Substitutions in a minibinder against a DUF4304 domain protein

A tryptophan in one of the target's loops was the landmark of this site, with lysines and aromatic rings from the binder gathered against it. The target was a DUF4304 domain-containing protein from Gammaproteobacteria, and the binder was a helical design of 69 residues. All structures and outcomes here reflect how a computational model saw the interface, and none was measured in a laboratory.

Target sequence: MSQTRDARMILKRTLVPELESEGFQGKFPEFRRIEGGELQLLSIVFDKNGGGFFLEFSKCSPGDMETSWGEVVPERELTVAHTPVESRARLQQKGDRNSLSEDWFRYEKLSANELDRLVLHVVDLLPQISDWLREKRVGQNISTTAP

Starting binder: SYERLLRELAGARDFLLNKAGEEGKKLYKEFDKVYQKIKKKGGVDEEIEKEAKRLYKAFFEFELKNFYN

The predicted pose of the binder on its target:
């Protein structure tokens, strides 16, 4: 019935362990790690209309944050949504080095086998996330604002 | 510095440009207005700062409603 429920289950089973092996921790769909003195935040974002997802991530200083609207948010409650758009990137089907665009990994018409392969494909793309977080390198599947 | 504020405003504005809904279009226009005020004045005063903070809160709420619902 719900391909979104199937996608969430496969992501939890296959993608999340790989994120955890990279040092990310958290509660689905929000993850975080401390690396090189930075807090790195990652969200699995689902299309509200169903059938798609991408990964969105950002980095900021560790500790409590005063947001762009003046609220102090405890470090443990921070998510990508609390960070400025200019500090974010997305891993998605087709990258865009000049815009934080959206190009969902689509699953709405996939068989179970195709969905498994899609999630494994996303796992193979995970190094692009660390490349961006560490060095701002913009891989083929990365979308981010212009420098 | 006001250069950082301009970059943040431009980022939010450009993000909103790609949204189809009426709420997103309204926010786009509001962000663009503040962006243009800063560029015209060459700086930020207290009233611009308050308006920007209100818009960032609205943007955060818009994101929660439309991406994390």

The binder's third helix laid K53, Y56, K57 and F60 against that tryptophan, W69. Further along, binder E63 paired with target R88, while F67 and Y68 reached the strands around target V45. From the first helix and the loop after it, binder E8 lay by target E86, F15 rested on L100, and K19 paired with E102.

The first mutant was N18->Q, in the first helix, where the asparagine grazed target S99. Predicted binding was essentially unchanged, and the starting design remained the running best. The longer glutamine made a hydrogen bond to S99, which may have been worth little more than a bond to water.

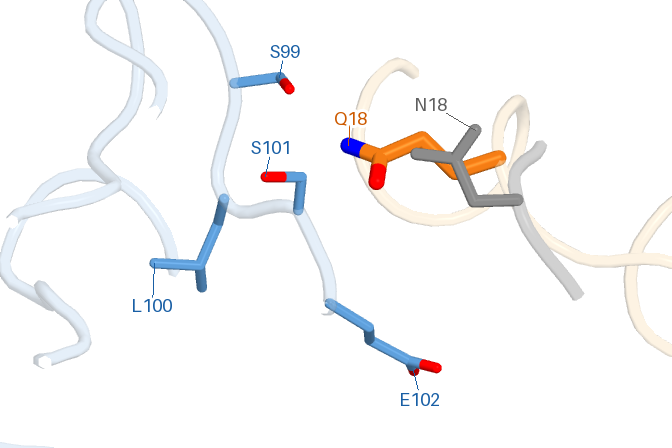
N18->Q near target S99, L100, S101 and E102, with the old side chain gray, the new one orange and target residues blue. In every panel, a dashed line is a polar contact in that particular model; the discussion ignores those that don't recur across predictions.

R7->Q replaced a first-helix arginine in marginal contact with target E86. The calculation had no real preference. Glutamine skimmed E86 just as lightly, suggesting that the positive charge had contributed little.

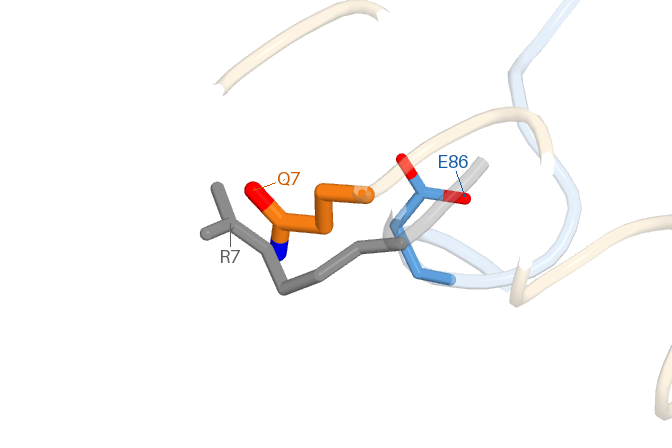
R7->Q beside target E86.

K53->M changed one of the lysines lying against target W69. This too was a predicted tie. Methionine kept the packing, although binder K57 lost its salt bridge to target E71. The lysine had probably been using its hydrocarbon stem against the ring, a job methionine can also do.

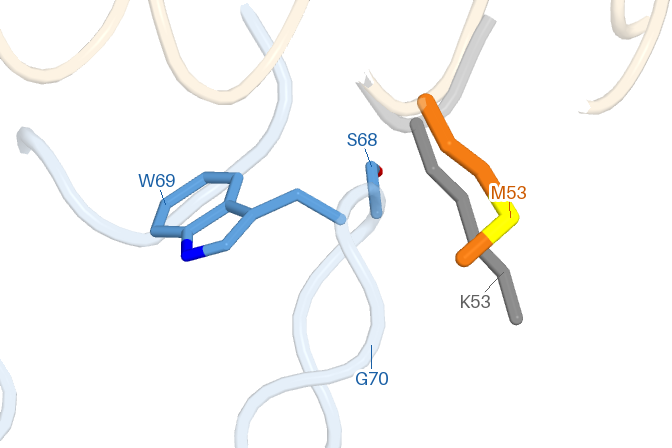
K53->M with target S68, W69 and G70.

K19->N + K53->M + Y56->I + F60->I altered the lysine paired with target E102 and much of the surface facing W69. Binder Y56 had also touched target S68, and F60 had touched A81 and H82. The result was a predicted loss. The binder could not be placed reliably, so there were no new contacts to interpret. Trading both rings for branched aliphatic side chains while giving up a salt bridge may have removed too much, but no single substitution could be blamed.

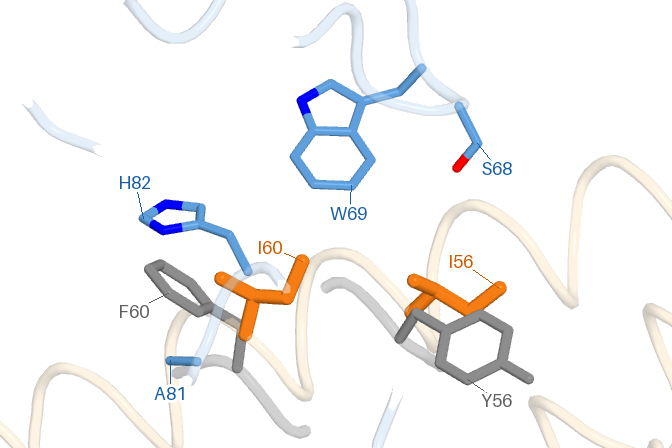
F60->I and Y56->I with target S68, W69, A81 and H82.

G11->A added a methyl group in the first helix, where glycine had only just reached target V85. This mutant was predicted to bind more tightly and became the running best. Alanine sat against both V85 and E86 of the target. It plausibly filled a small gap, and its greater helical propensity may also have steadied the backbone.

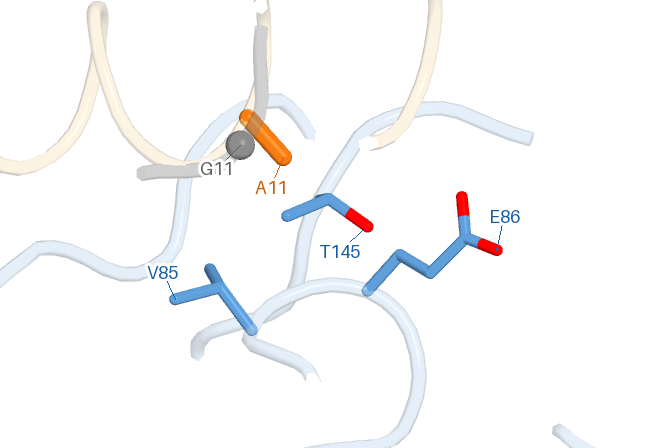
G11->A with target V85, E86 and T145.

On that background came R7->K + A11->S + K53->T + N66->T. Binder R7 had brushed target E86, A11 lay on V85 and E86, K53 lay on W69, and N66 hydrogen-bonded to K48. The calculation strongly disfavored the combination. S11 and T53 kept their packing partners, but K7 had no lasting contact and T66 merely grazed target K48. The missing hydrogen bond may have mattered, as may putting serine and two threonines, all modest helix formers, into helices. These effects were not separated.

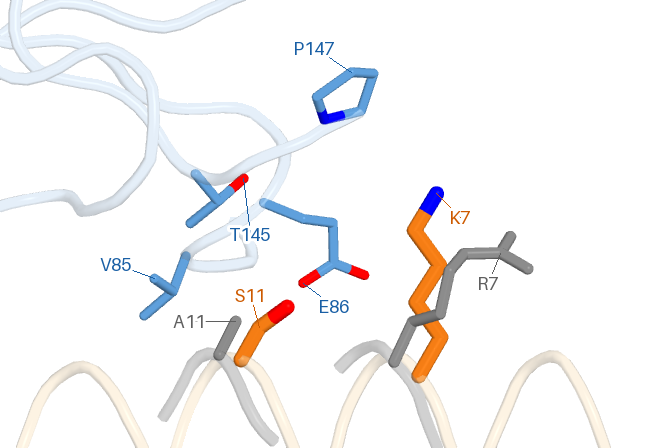
A11->S and R7->K with target V85, E86, T145 and P147.

K53->M + K57->R + F59->G + Y68->Q reworked the third helix and the tail. Both lysines had rested on target W69, with K57 also bridging to E71. Binder F59 had covered target V85, and Y68 had lain on V45 and A81 while hydrogen-bonding to E56. For all that change, predicted binding held level, and the running best stood. M53 and R57 stayed on W69, without the salt bridge, and G59 fell out of contact. Q68 lay against target K48 and made a main-chain hydrogen bond to the backbone of F46, while binder N69 found target P29 and E30. The rearranged tail may have offset what was lost.

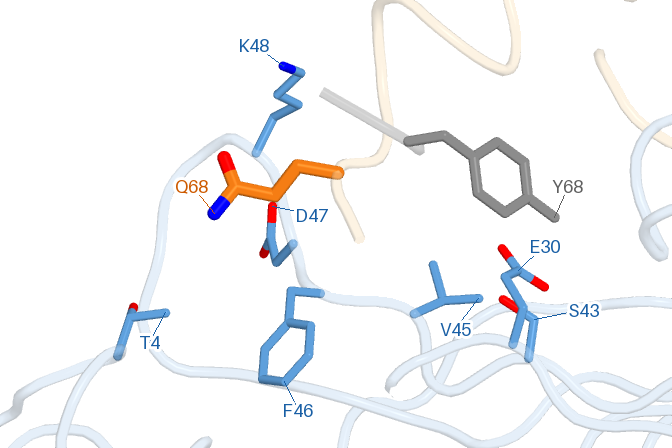
Y68->Q with target T4, E30, S43, V45, F46, D47 and K48.

K53->E reversed the charge of a lysine resting on target W69. The mutant was predicted to bind more weakly. Glutamate still lay on the ring, so the contacts alone did not explain it. Since neutral methionine had been tolerated, the likelier problem was the added negative charge, perhaps because target E71 lies close to W69 in the chain.

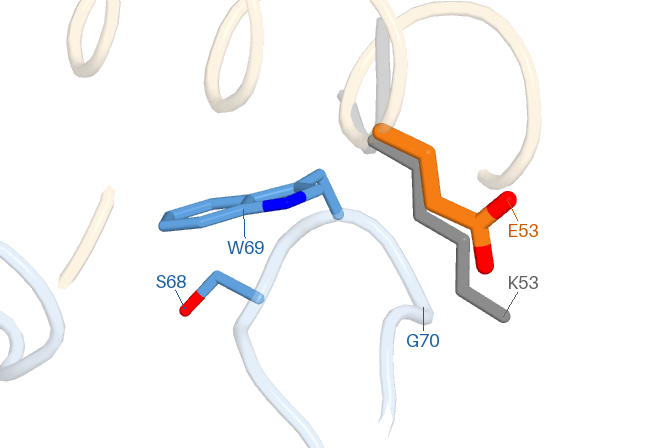
K53->E with target S68, W69 and G70.

F67->P put proline at the end of the third helix, where the phenylalanine of the running best lay against target E102 and W104. There was no clear predicted gain or loss. The binder shifted, leaving P67 in faint contact with target K48 and pulling Y68 off V45, E56 and A81. In exchange, binder F15 met target R90, the backbone of F62 bonded to K48, and N66 bonded to the backbone of F46. The tie probably reflected a different fit more than an unimportant position.

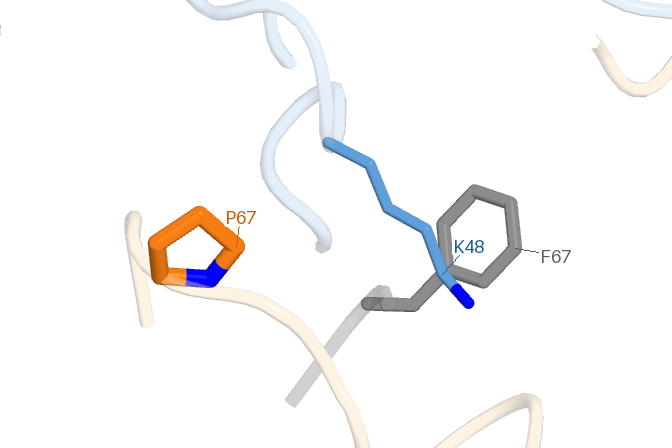
F67->P near target K48, with the old binder superimposed on the new pose.

Y56->V shortened a third-helix residue that spanned target S68 and W69. The calculation was indifferent, and the tyrosine was kept. Valine held on to W69 alone, but binder R4 gained a hydrogen bond to the backbone of target E66, and binder E8 bonded to S68 and no longer crowded the like charge of E86. Those adjustments may have paid for the missing ring.

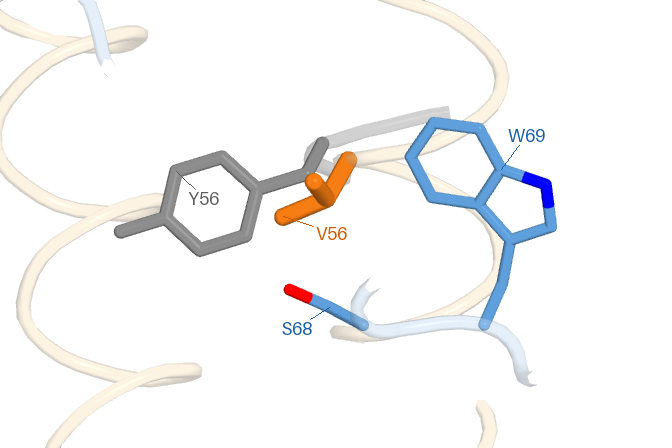
Y56->V with target S68 and W69.

F60->H exchanged the ring lodged among target W69, A81 and H82 for a smaller, polar one. Predicted binding stayed about where it was, and the running best did not change. Histidine packed against W69 and A81 and hydrogen-bonded to the A81 backbone, apparently an even trade for the contact with H82.

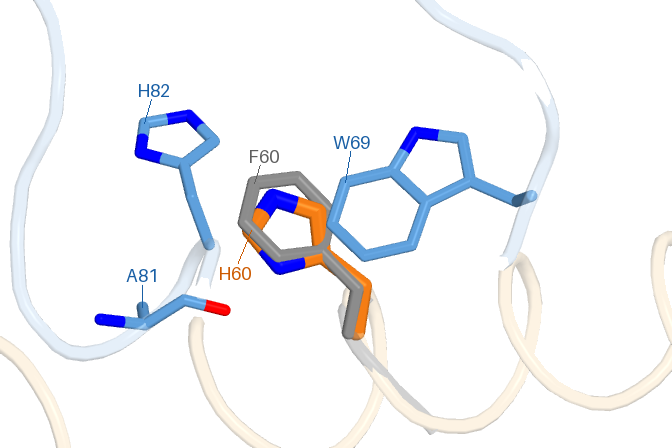
F60->H with target W69, A81 and H82.

F67->Y added a hydroxyl to the ring that lay on target E102 and W104. The calculation favored it, and it joined A11 in the running best. Tyrosine kept both neighbors, also reached target V45 and F54, and hydrogen-bonded to E102. A hydrophobic patch with a carboxylate at its edge suits tyrosine, and the hydroxyl likely anchored the ring where it could pack more fully.

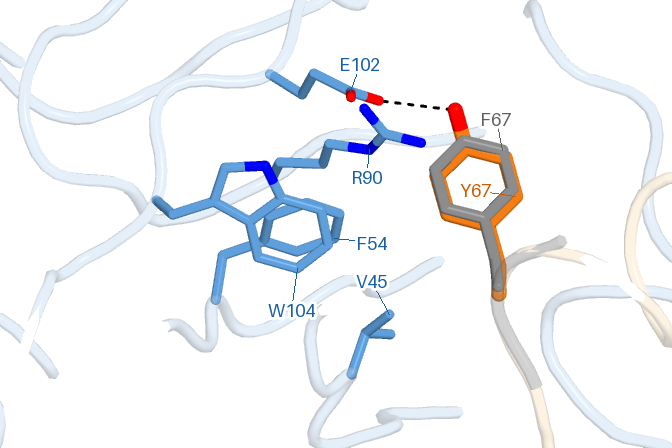
F67->Y with target V45, F54, R90, E102 and W104.

L64->F enlarged a third-helix residue that had no persistent contact with the target. A predicted loss followed. Phenylalanine made no such contact either, so the interface offered no direct explanation. The bulkier ring might have disturbed the binder's own packing.

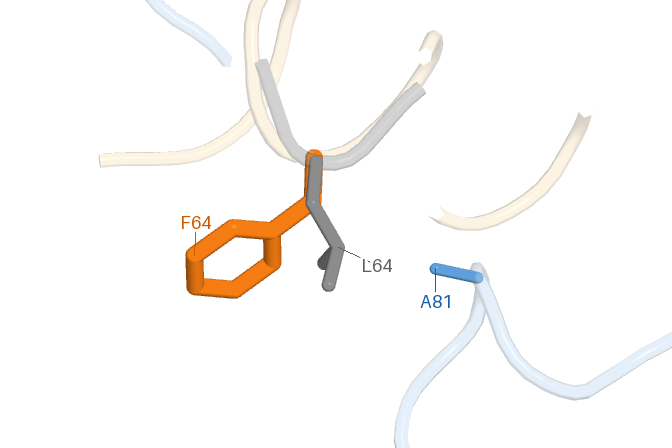
L64->F with target A81.

Y56->V was then tried with Y67 in place, again removing the ring from target S68 and W69. As before, the prediction hardly moved, and valine was not carried forward. It stayed on W69, binder R4 bonded to the backbone of target E66, and binder Y68 picked up S43. Binder E8 drew away from target E86, but A11 also lost V85 and E86, so the changes may have cancelled.

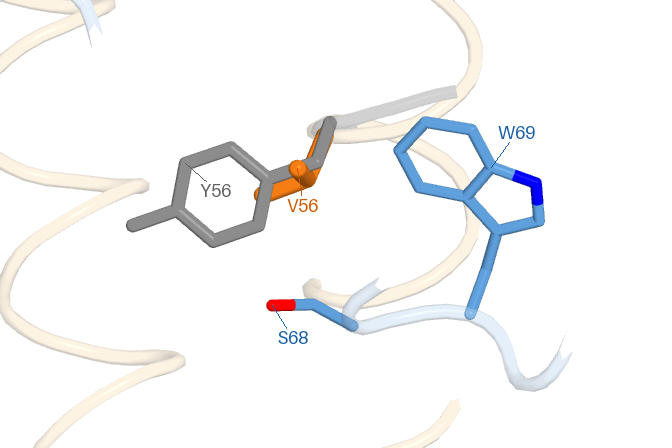
Y56->V in the Y67 background, with target S68 and W69.

Y67->S kept a hydroxyl but removed the ring from target V45, F54, E102 and W104. This mutant was disfavored by the calculation. Serine made only glancing contact with V45, F46 and K48, and the bond to E102 was gone. Binder N66 lost its bond to target K48, Y68 moved from V45 and E56 to F46, and F15 met R90. The hydroxyl seemed to need the reach and packing of a ring to be useful.

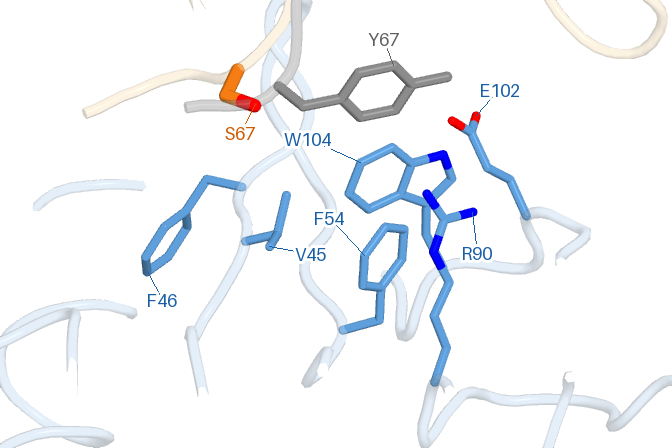
Y67->S with target V45, F46, F54, R90, E102 and W104.

Y56->V + F60->H + E63->Q + N66->Y ran along the third helix, changing both rings on target W69, the glutamate paired with R88 and the asparagine bonded to K48. Weaker binding was predicted. V56 and H60 remained on W69, with H60 again bonding to the backbone of target A81. Q63 offered R88 only a neutral hydrogen bond, Y66 simply leaned on K48, and binder A11 left V85 and E86. Since the first two substitutions had each been tolerated alone, suspicion fell on positions 63 and 66, though the combination itself could have been responsible.

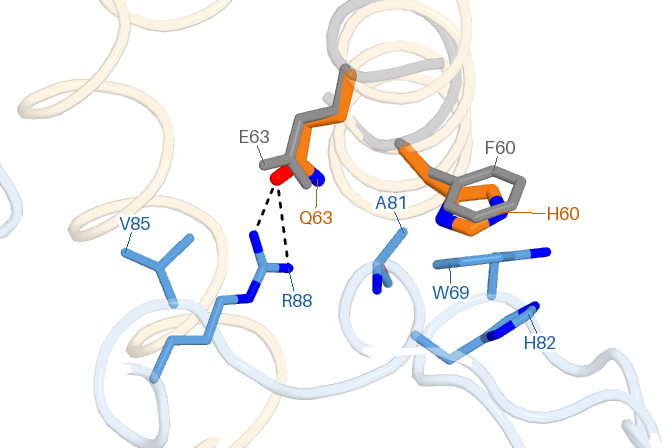
F60->H and E63->Q with target W69, A81, H82, V85 and R88.

E8->K + F15->Y + N18->Q + F60->H mostly concerned the first helix. Binder E8 had sat near the like charge of target E86, F15 had covered V85 and L100, N18 had no regular partner, and F60 lay among W69, A81 and H82. The set gave a predicted gain and became the running best. K8 hydrogen-bonded to target S68, and Y15 kept the old packing while adding contact and a hydrogen bond with R90. Q18 brushed S99, and H60 bonded to the A81 backbone. Binder A11 lost target V85, and K57 lost its bridge to E71. Relief of the repulsion and the new bond to R90 were plausible causes, since Q18 and H60 had been neutral on earlier backgrounds, but neither K8 nor Y15 was introduced alone.

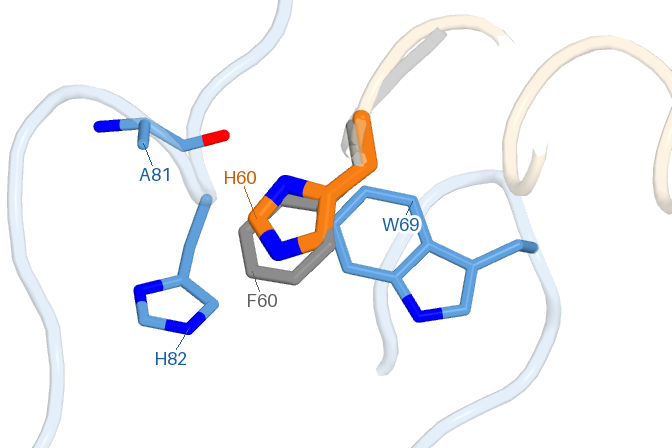
F60->H within the combined mutant, with target W69, A81 and H82.

K8->H replaced the lysine now bonded to target S68. The two were about equal in the calculation, and lysine stayed. Histidine hydrogen-bonded to target S68 and E86 and packed against P84 and E86, suggesting that a hydrogen-bonding side chain could serve here without a full positive charge.

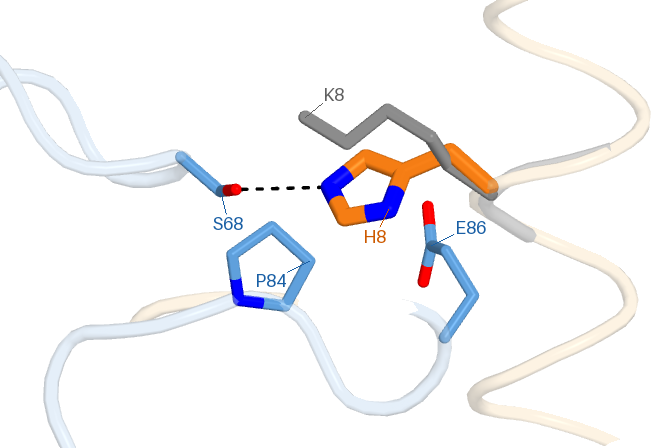
K8->H with target S68, P84 and E86.

The best design overall carried E8->K + G11->A + F15->Y + N18->Q + F60->H + F67->Y. It was predicted to bind far more tightly than the start, and its interface was modelled with confidence.

Final binder: SYERLLRKLAAARDYLLQKAGEEGKKLYKEFDKVYQKIKKKGGVDEEIEKEAKRLYKAFHEFELKNYYN

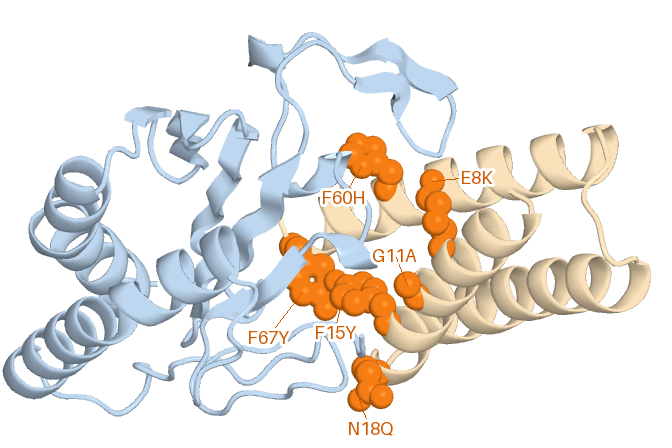
The whole final complex, with the target pale blue, the binder pale orange and the side chains that differ from the start as orange spheres.

Against this target, the predictions most clearly favored a tyrosine at binder position 67, covering target V45, F54 and W104 while bonding to E102, and an alanine at 11, tucked against the helix bearing E86. As part of a set, they also favored a non-acidic hydrogen-bond donor at 8 and a tyrosine at 15 reaching target R90. Binder positions 53, 56, 57 and 60 supplied packing around target W69 with some latitude: methionine served at 53, valine at 56, and either phenylalanine or histidine at 60. The best design also kept binder K19 with target E102, F59 with V85, E63 with R88, N66 with K48, and Y68 with V45, A81 and E56, although a rearranged interface did without the rings at 59 and 68.

The calculation argued against glutamate at 53, phenylalanine at 64 and serine at 67. Less certainly, because the evidence came from combined substitutions, it discouraged removing the rings at 56 and 60 together, placing several poor helix formers in the helices, and giving up the polar partners of target K48, R88 and E102.